# Covering a strand-and-loop surface of a mannose-1-phosphate guanyltransferase domain

The binder covers a broad surface of short strands and loops, rich in glycines and hydrophobic side chains, on a mannose-1-phosphate guanyltransferase C-terminal domain-containing protein from Phaseolus angularis. All structures and binding effects described here are computed, and none is measured.

Target sequence: MFSLLSRLRGFNYGWVKGEIVLGAIGPGCIIEQGVRLKSCTVMRGVRVKWHACISSSIIGWHSTVGQWARVDNMTILGEDVHVCDEIYSNGGVVLPHKEIKSNILKPEIVM

Starting binder, 72 residues: ENFFSENFGFSPEQQEFILAMLDFIENLKEMKKLSPEEKKEAIEKMRRLFRRAGRGNPMAERKLSLLERALD

Computed backbone of the complex, before any changes:
Amino acid sequence: MFSLLSRLRGFNYGWVKGEIVLGAIGPGCIIEQGVRLKSCTVMRGVRVKWHACISSSIIGWHSTVGQWARVDNMTILGEDVHVCDEIYSNGGVVLPHKEIKSNILKPEIVM
Amino acid sequence: ENFFSENFGFSPEQQEFILAMLDFIENLKEMKKLSPEEKKEAIEKMRRLFRRAGRGNPMAERKLSLLERALD
């Protein structure tokens, strides 16, 4: 039996309780040259590689967004998701520990 | 050279909704094992958080629908 609130532990870096970083880049992120970020939330420990473009999306902890990838339209990446280079995601919902090797052309869940 | 978007100011309610969505996704497999009553309660909690975060994002509503179907 689980409460959604009780499972939010670990979101705050260094355990800063009750505080959420607003629409910003979490601590420990690596944002490479040429990256564009718009209206997105990037959680701690994420790496966004060369010239990737992320808009209107949520990038979960310790995920990687590949070079020239485009992540758009309320895409939600779980923890430790790897979006390969040059991949386009149109509203994908990706469960943790997945590697995205092909485009997500419409909103769908990748389990 | 990085470019930050103008829209990084989320309300506390929006932040709570975002975190709840990530928690839901992180635990989807375990949540599929819940009773039908518990699944219904979990989705209703998410709907309440969405309503508190503010109305009018049709894509967020679509995400809730996708999550609800994923629990079946």
């Amino acid at each position: 039996m689980f409460s959604l609130l009780s499972r939010l532990r670990g979101f705050n870096y260094g355990w800063v309780k009750g505080e959420i970083v607003l629409g910003a880049i979490g601590p420990g992120c690596i944002i490479e040259q040429g990256v564009r970020l718009k209206s997105c939330t990037v959680m701690r420990g994420v790496r966004v590689k060369w010239h990737a473009c992320i808009s209107s999306s949520i990038i979960g902890w310790h995920s990687t967004v590949g070079q020239w990838a485009r992540v758009d339209n309320m895409t939600i990446l779980g923890e430790d998701v790897h979006v390969c280079d040059e991949i386009y995601s149109n509203g994908g919902v990706v469960l943790p520990h997945k590697e995205i090797k092909s485009n997500i052309l419409k909103p769908e869940i990748v389990m | 050279e990085n470019f930050f978007s103008e829209n990084f100011g989320f309300s506390p309610e929006q932040q709570e909704f975002i975190l709840a969505m990530l928690d839901f996704i992180e635990n989807l497999k375990e949540m599929k094992k819940l009773s039908p009553e518990e699944k219904k309660e979990a989705i209703e909690k998410m709907r309440r958080l969405f309503r508190r975060a503010g109305r009018g994002n049709p894509m967020a509503e679509r995400k809730l629908s996708l999550l609800e179907r994923a629990l079946d």

The binder initially pairs an N-terminal strand with the target at Gly23, lays helix 1 across the target's Ile58, Ile76 and Leu95, and brings helix 3 against the target's Met74 and Ile109. Each variant is built on, and compared with, the current lead.

## The face of helix 1

Incorporating lysine in place of Ile25 and isoleucine in place of Ala70 is predicted to reduce affinity sharply. The variant has no reliable docked arrangement. Ile25 normally rests on the target's Ile76, Val93 and Leu95, whereas Ala70 only grazes the surface. A charge in that greasy patch is the likelier culprit, though the mutations are not separated.

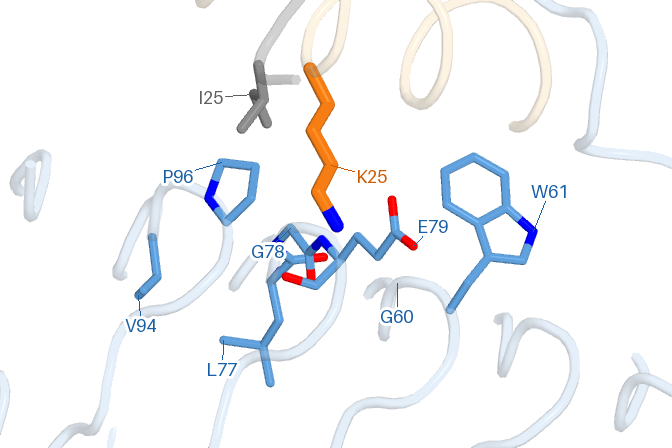
Lysine in place of Ile25, overlaid on the earlier pose near the target's Trp61, Glu79 and Pro96, with the old side chain gray, the new one orange and target residues blue. Dashes in these pictures mark polar contacts in a single prediction; a bond that most other predictions lack is treated as absent in the text.

With tryptophan in place of Asp23 and tyrosine in place of Ile25, the predicted consequence for complex formation is a large loss. Again the binder's placement is uncertain. Asp23 makes little contact to begin with, so I suspect the isoleucine's site suits a bulky phenol no better than a charge, although the tryptophan could contribute.

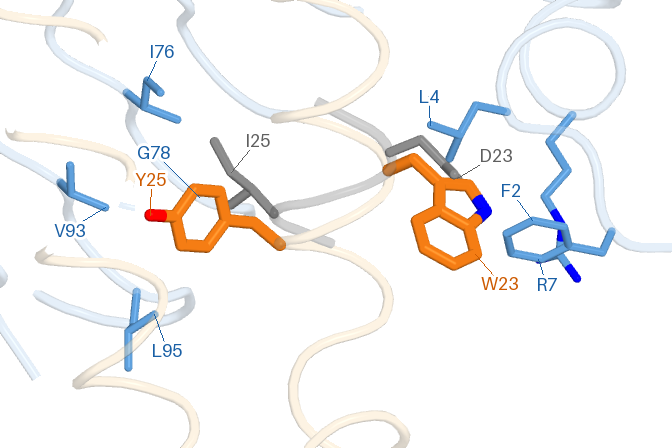
Tyrosine in place of Ile25 and tryptophan in place of Asp23, with the target's Leu4, Ile76, Val93 and Leu95.

## The N-terminal strand and its loops

With leucine in place of Phe10, the binder likely stands far above the current lead. The phenylalanine lies on the target's Gly23, while the leucine just brushes the target's Thr41, and the pose shifts. These contacts do not explain the gain; perhaps the smaller side chain lets the binder settle differently. Leu10 is carried forward.

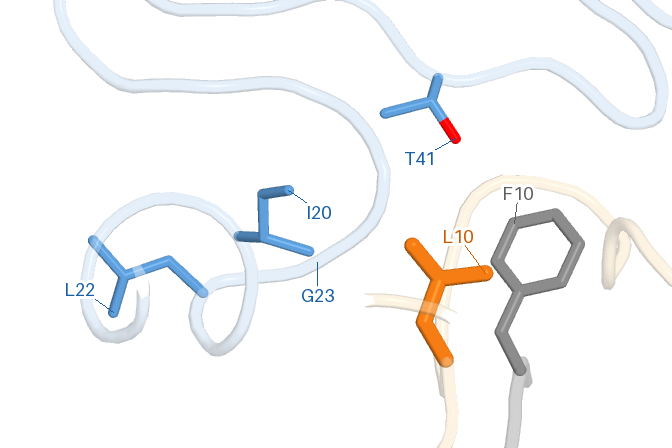
Leucine in place of Phe10, with the target's Ile20, Leu22, Gly23 and Thr41.

Checked computationally, proline in place of Phe3 looks like an upgrade. By now Phe3 has no persistent contact, and proline only skims the target's Gly26, Pro27 and Met43. The pose moves again, so the benefit may come from restraining the backbone ahead of the strand. Pro3 joins the lead.

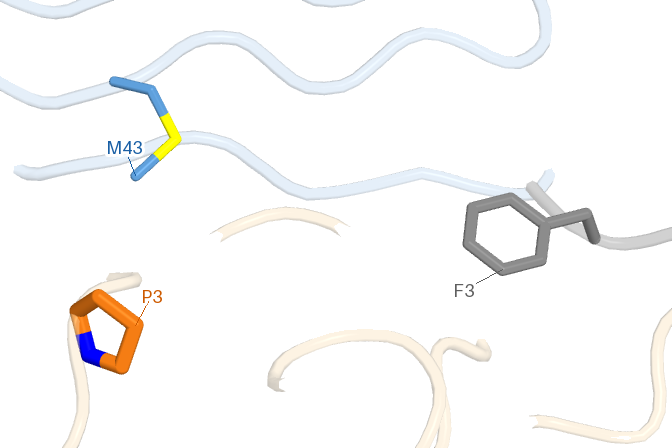
Proline in place of Phe3 near the target's Met43, with the old binder overlaid on the new pose.

From what the model says, alanine in place of Phe8 with isoleucine in place of Leu10 likely diminishes binding. Phe8 packs against the target's Gly23 and shares a backbone hydrogen bond with it; alanine keeps neither. Leu10, now seated on the target's Gly23 and Ala24, gives way to a much lighter touch. The binder's Phe4 and Ser5 also lose their hold on the target's Ile25, suggesting that the strand loosens.

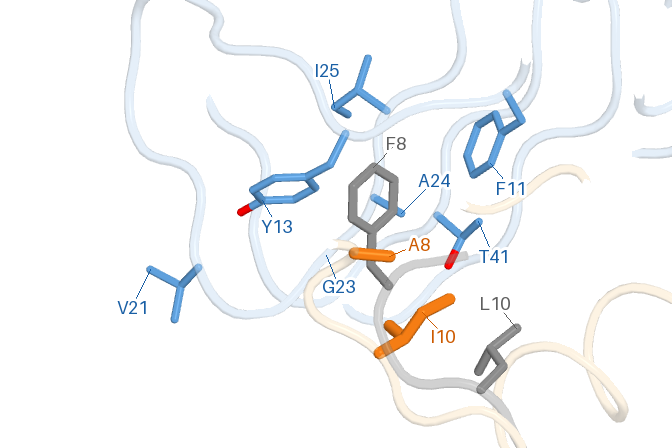
Alanine in place of Phe8 and isoleucine in place of Leu10, with the target's Tyr13, Gly23, Ala24 and Thr41.

Glutamate in place of Phe8, on its own, probably makes a far worse binder. It loses the target's Gly23, and the same neighbouring contacts with the target's Ile25 disappear. A ring can lie flat over a glycine, and this one seems to steady the whole strand pairing.

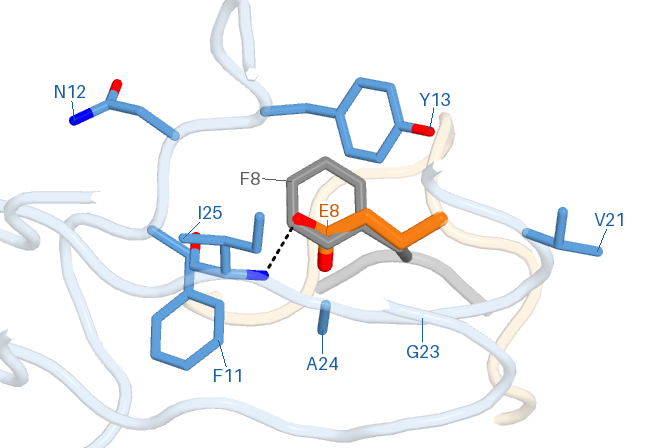
Glutamate in place of Phe8, with the target's Tyr13, Val21, Gly23 and Ile25.

## Along helix 1 and the strand edge

Incorporating lysine in place of Glu26 and tyrosine in place of Leu28 is not expected to alter affinity. Lysine removes a like-charge approach to the target's Glu79 but makes no salt bridge, and it eases off the target's Pro96. Tyrosine keeps the leucine's contacts with the target's Leu95 and Met111 and adds Ile109. Small gains and losses may cancel, and neither mutation is retained.

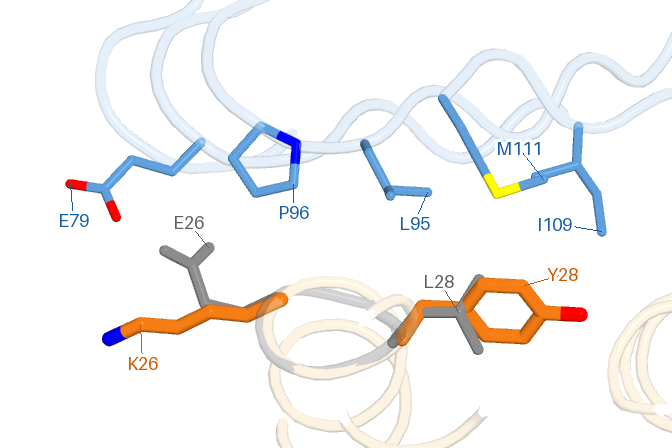
Tyrosine in place of Leu28 and lysine in place of Glu26, with the target's Glu79, Leu95, Pro96 and Met111.

For leucine in place of Phe4 with aspartate in place of Asn7, the computed result is a large loss. Phe4 spreads over the target's Ala24, Ile25, Thr41 and Met43, while Asn7 hardly engages. Neither replacement holds a contact, and the binder's Ser5 loses its hydrogen bonds to the target backbone. The missing ring is the more plausible cause.

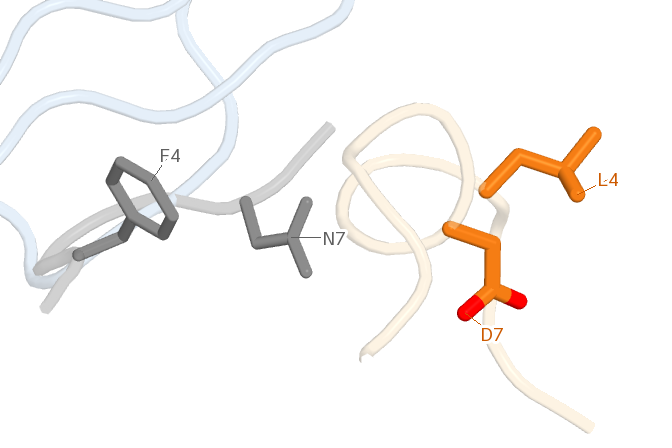
Leucine in place of Phe4 and aspartate in place of Asn7, with the old binder overlaid on the new pose and no target residue close enough to draw.

With glycine in place of Leu22 and alanine in place of Glu26, the binder likely falls far below the current lead. Leu22 sits among the target's Met43, Ile58, Gly60 and Trp61. Glycine vacates that site and may also weaken the helix. Alanine removes the repulsion with the target's Glu79, but any benefit appears to be swamped.

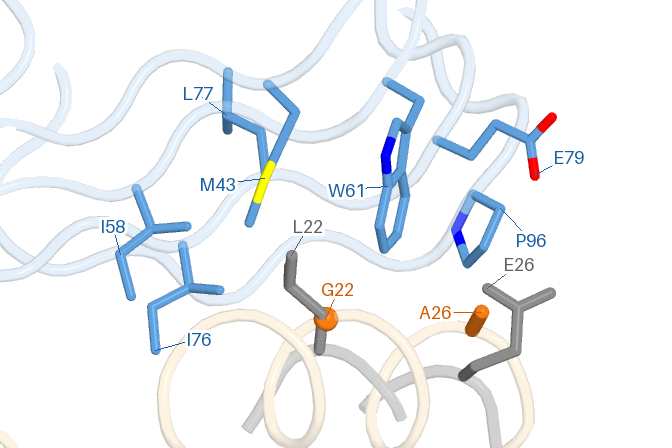
Glycine in place of Leu22 and alanine in place of Glu26, with the target's Met43, Ile58, Trp61 and Glu79.

Aspartate in place of Ser5 with leucine in place of Ala70 looks, in the calculation, like a downgrade. Aspartate preserves the main-chain pairing with the target's Ile25 but loses serine's additional hydrogen bonds to the backbone there and at Gly26. Leucine gains packing on the target's Ile109 and Met111. The contacts do not settle which mutation is responsible.

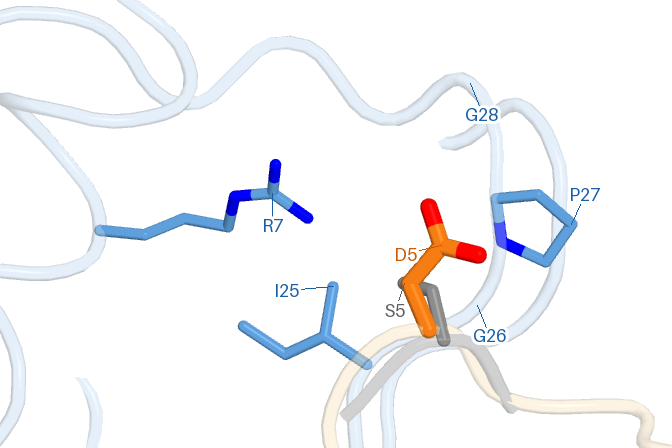
Aspartate in place of Ser5, with the target's Arg7, Ile25, Gly26 and Pro27.

The model suggests that alanine in place of Ser5 has essentially no effect on binding. It drops the same additional hydrogen bonds while keeping the main-chain pairing and the contact with the target's Pro27. The hydroxyl therefore seems dispensable, and the preceding loss more likely reflects the aspartate itself or Leu70. The lead keeps its serine.

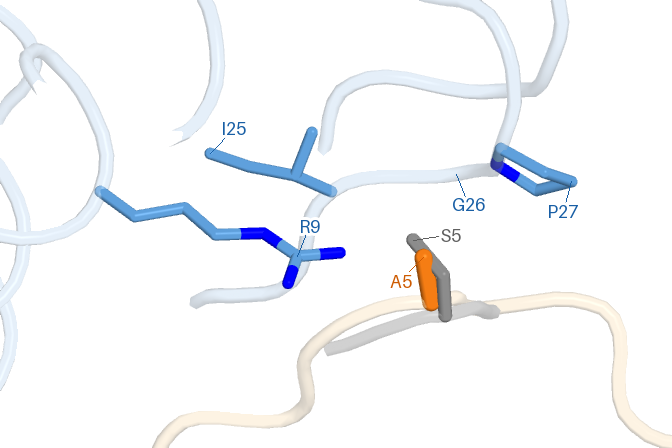
Alanine in place of Ser5, with the target's Ile25, Gly26 and Pro27.

Threonine in place of Ser5 with lysine in place of Leu28 probably gives a much poorer binder. No dependable pose emerges. Lysine puts a charge where leucine meets the target's Leu95 and Met111, and threonine's branch might crowd the strand edge. Either could be responsible.

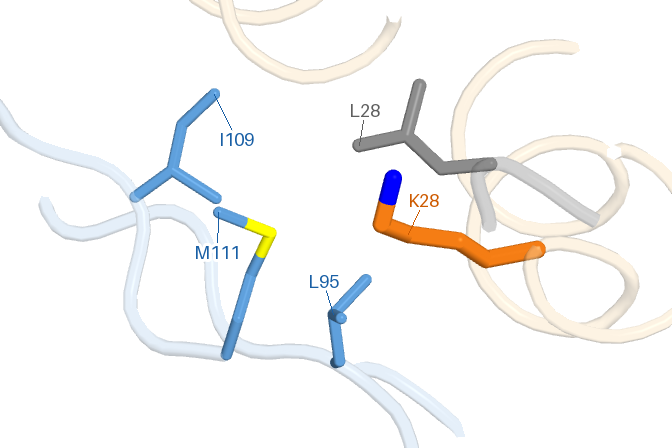
Lysine in place of Leu28, with the target's Leu95, Ile109 and Met111.

## Both helices and the N-terminal segment

Incorporating asparagine in place of Glu26 and lysine in place of Met59 is predicted to boost affinity. Asparagine exchanges the repulsion with the target's Glu79 for a hydrogen bond to that residue's backbone. Lysine maintains methionine's packing on the target's Asn73 and Met74 and adds a hydrogen bond to Asn73. Both make chemical sense, neither can be credited alone, and both are carried forward.

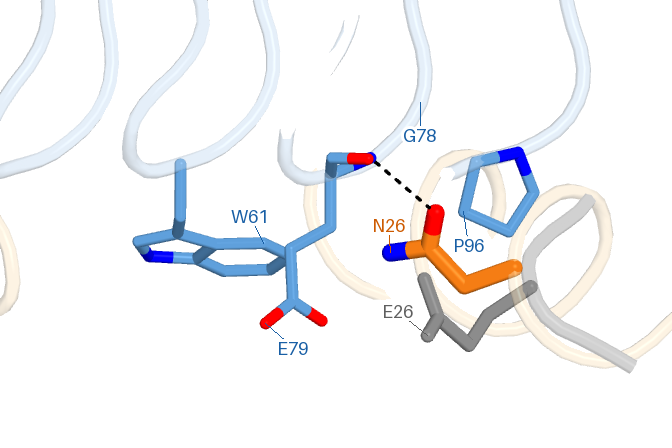
Asparagine in place of Glu26, with the target's Trp61, Gly78, Glu79 and Pro96.

Phenylalanine in place of Ile18 with tyrosine in place of Leu22 brings a large predicted loss. Phenylalanine keeps the target's Ile58 but trades Thr41 for Met74. Tyrosine retains the leucine's partners, reaches the target's Gly78 and hydrogen-bonds to the backbone of Trp61, while the binder's Leu19 loses that tryptophan. The contacts alone do not explain so large a drop; the rings may be too bulky for the helix to sit well.

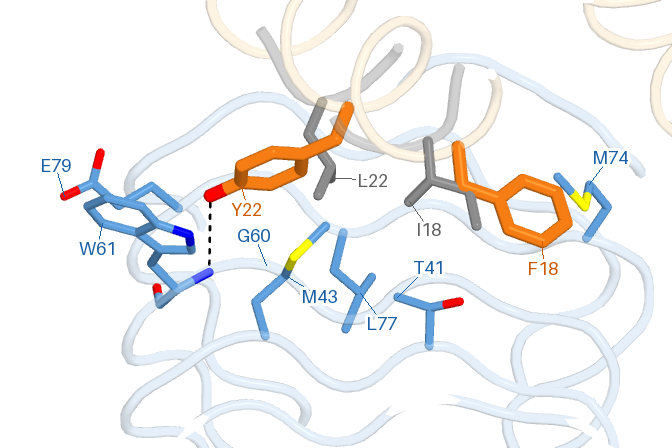
Tyrosine in place of Leu22 and phenylalanine in place of Ile18, with the target's Thr41, Met43, Trp61 and Met74.

With phenylalanine in place of Glu6 and alanine in place of Lys63, the binder likely ranks above the current lead. Phe6 keeps the backbone pairing with the target's Ile25 and adds packing on that residue and on Leu4, Leu5 and Leu8. Alanine gives up lysine's hydrogen bonds to the backbone of the target's Met74 and Gly91, along with most of its packing, but the binder's Arg62 now engages the target's Asn73 and Pro107. The new hydrophobic cluster is an appealing explanation, though it is not isolated. Both mutations enter the lead.

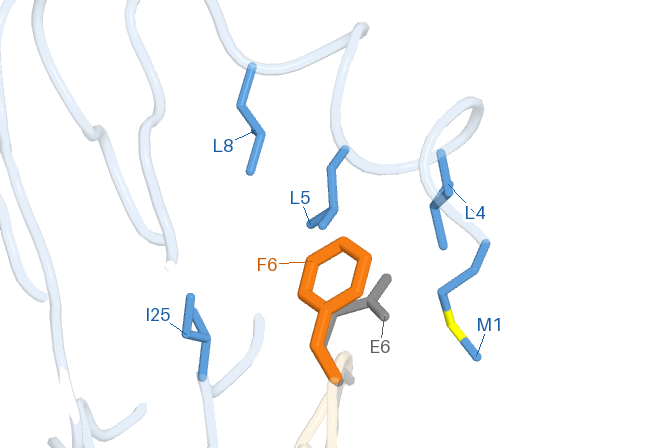
Phenylalanine in place of Glu6, with the target's Leu4, Leu5, Leu8 and Ile25.

In the calculation, aspartate in place of Pro3 with valine in place of Leu67 looks like a wash. Aspartate skims the same target residues as proline, and valine loosens the contact with the target's Val93. Proline's rigidity thus seems inessential, and its earlier gain may owe more to removing phenylalanine. The lead is unchanged.

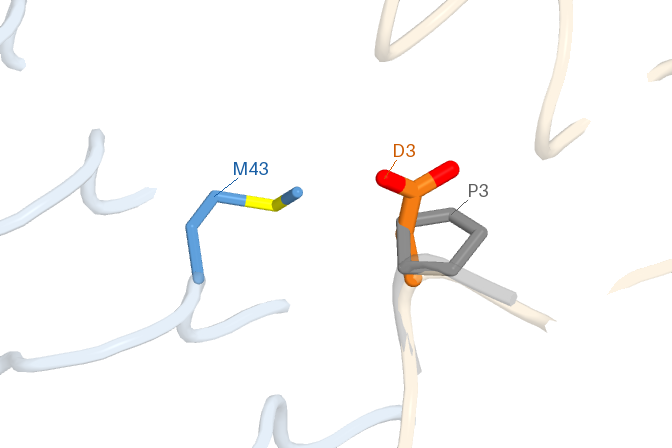
Aspartate in place of Pro3, beside the target's Met43.

## The interface as a whole

The best design carries Pro3, Phe6, Leu10, Asn26, Lys59 and Ala63. It is predicted to bind far better than the starting binder, with a confidently modelled interface.

Final binder: ENPFSFNFGLSPEQQEFILAMLDFINNLKEMKKLSPEEKKEAIEKMRRLFRRAGRGNPKAERALSLLERALD

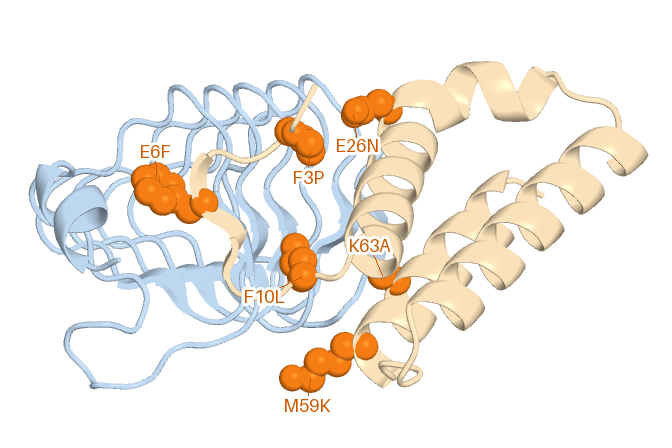
The final complex, with the target pale blue, the binder pale orange and side chains that differ from the start as orange spheres.

The predictions favor a binder strand paired with the target's Gly23 and Ile25, with aromatic rings at binder positions 4, 6 and 8 and leucine at 10. Serine or alanine serves at 5, and position 3 appears tolerant of proline or aspartate. On helix 1 they favor medium aliphatic side chains at 18, 22 and 25, covering the target from Met43 and Ile58 to Ile76 and Leu95, with a hydrophobic residue at 28. At the polar rim, they favor a neutral hydrogen-bonding residue at 26 beside the target's Glu79, and long donors at 59 and 62 for the target's Asn73.

The clearest thing to avoid is a charge replacing the binder's Phe8. Paired mutations also argue, less directly, against losing the ring at 4, glycine at 22, aromatics at 18, 22 or 25, and lysine at 25 or 28.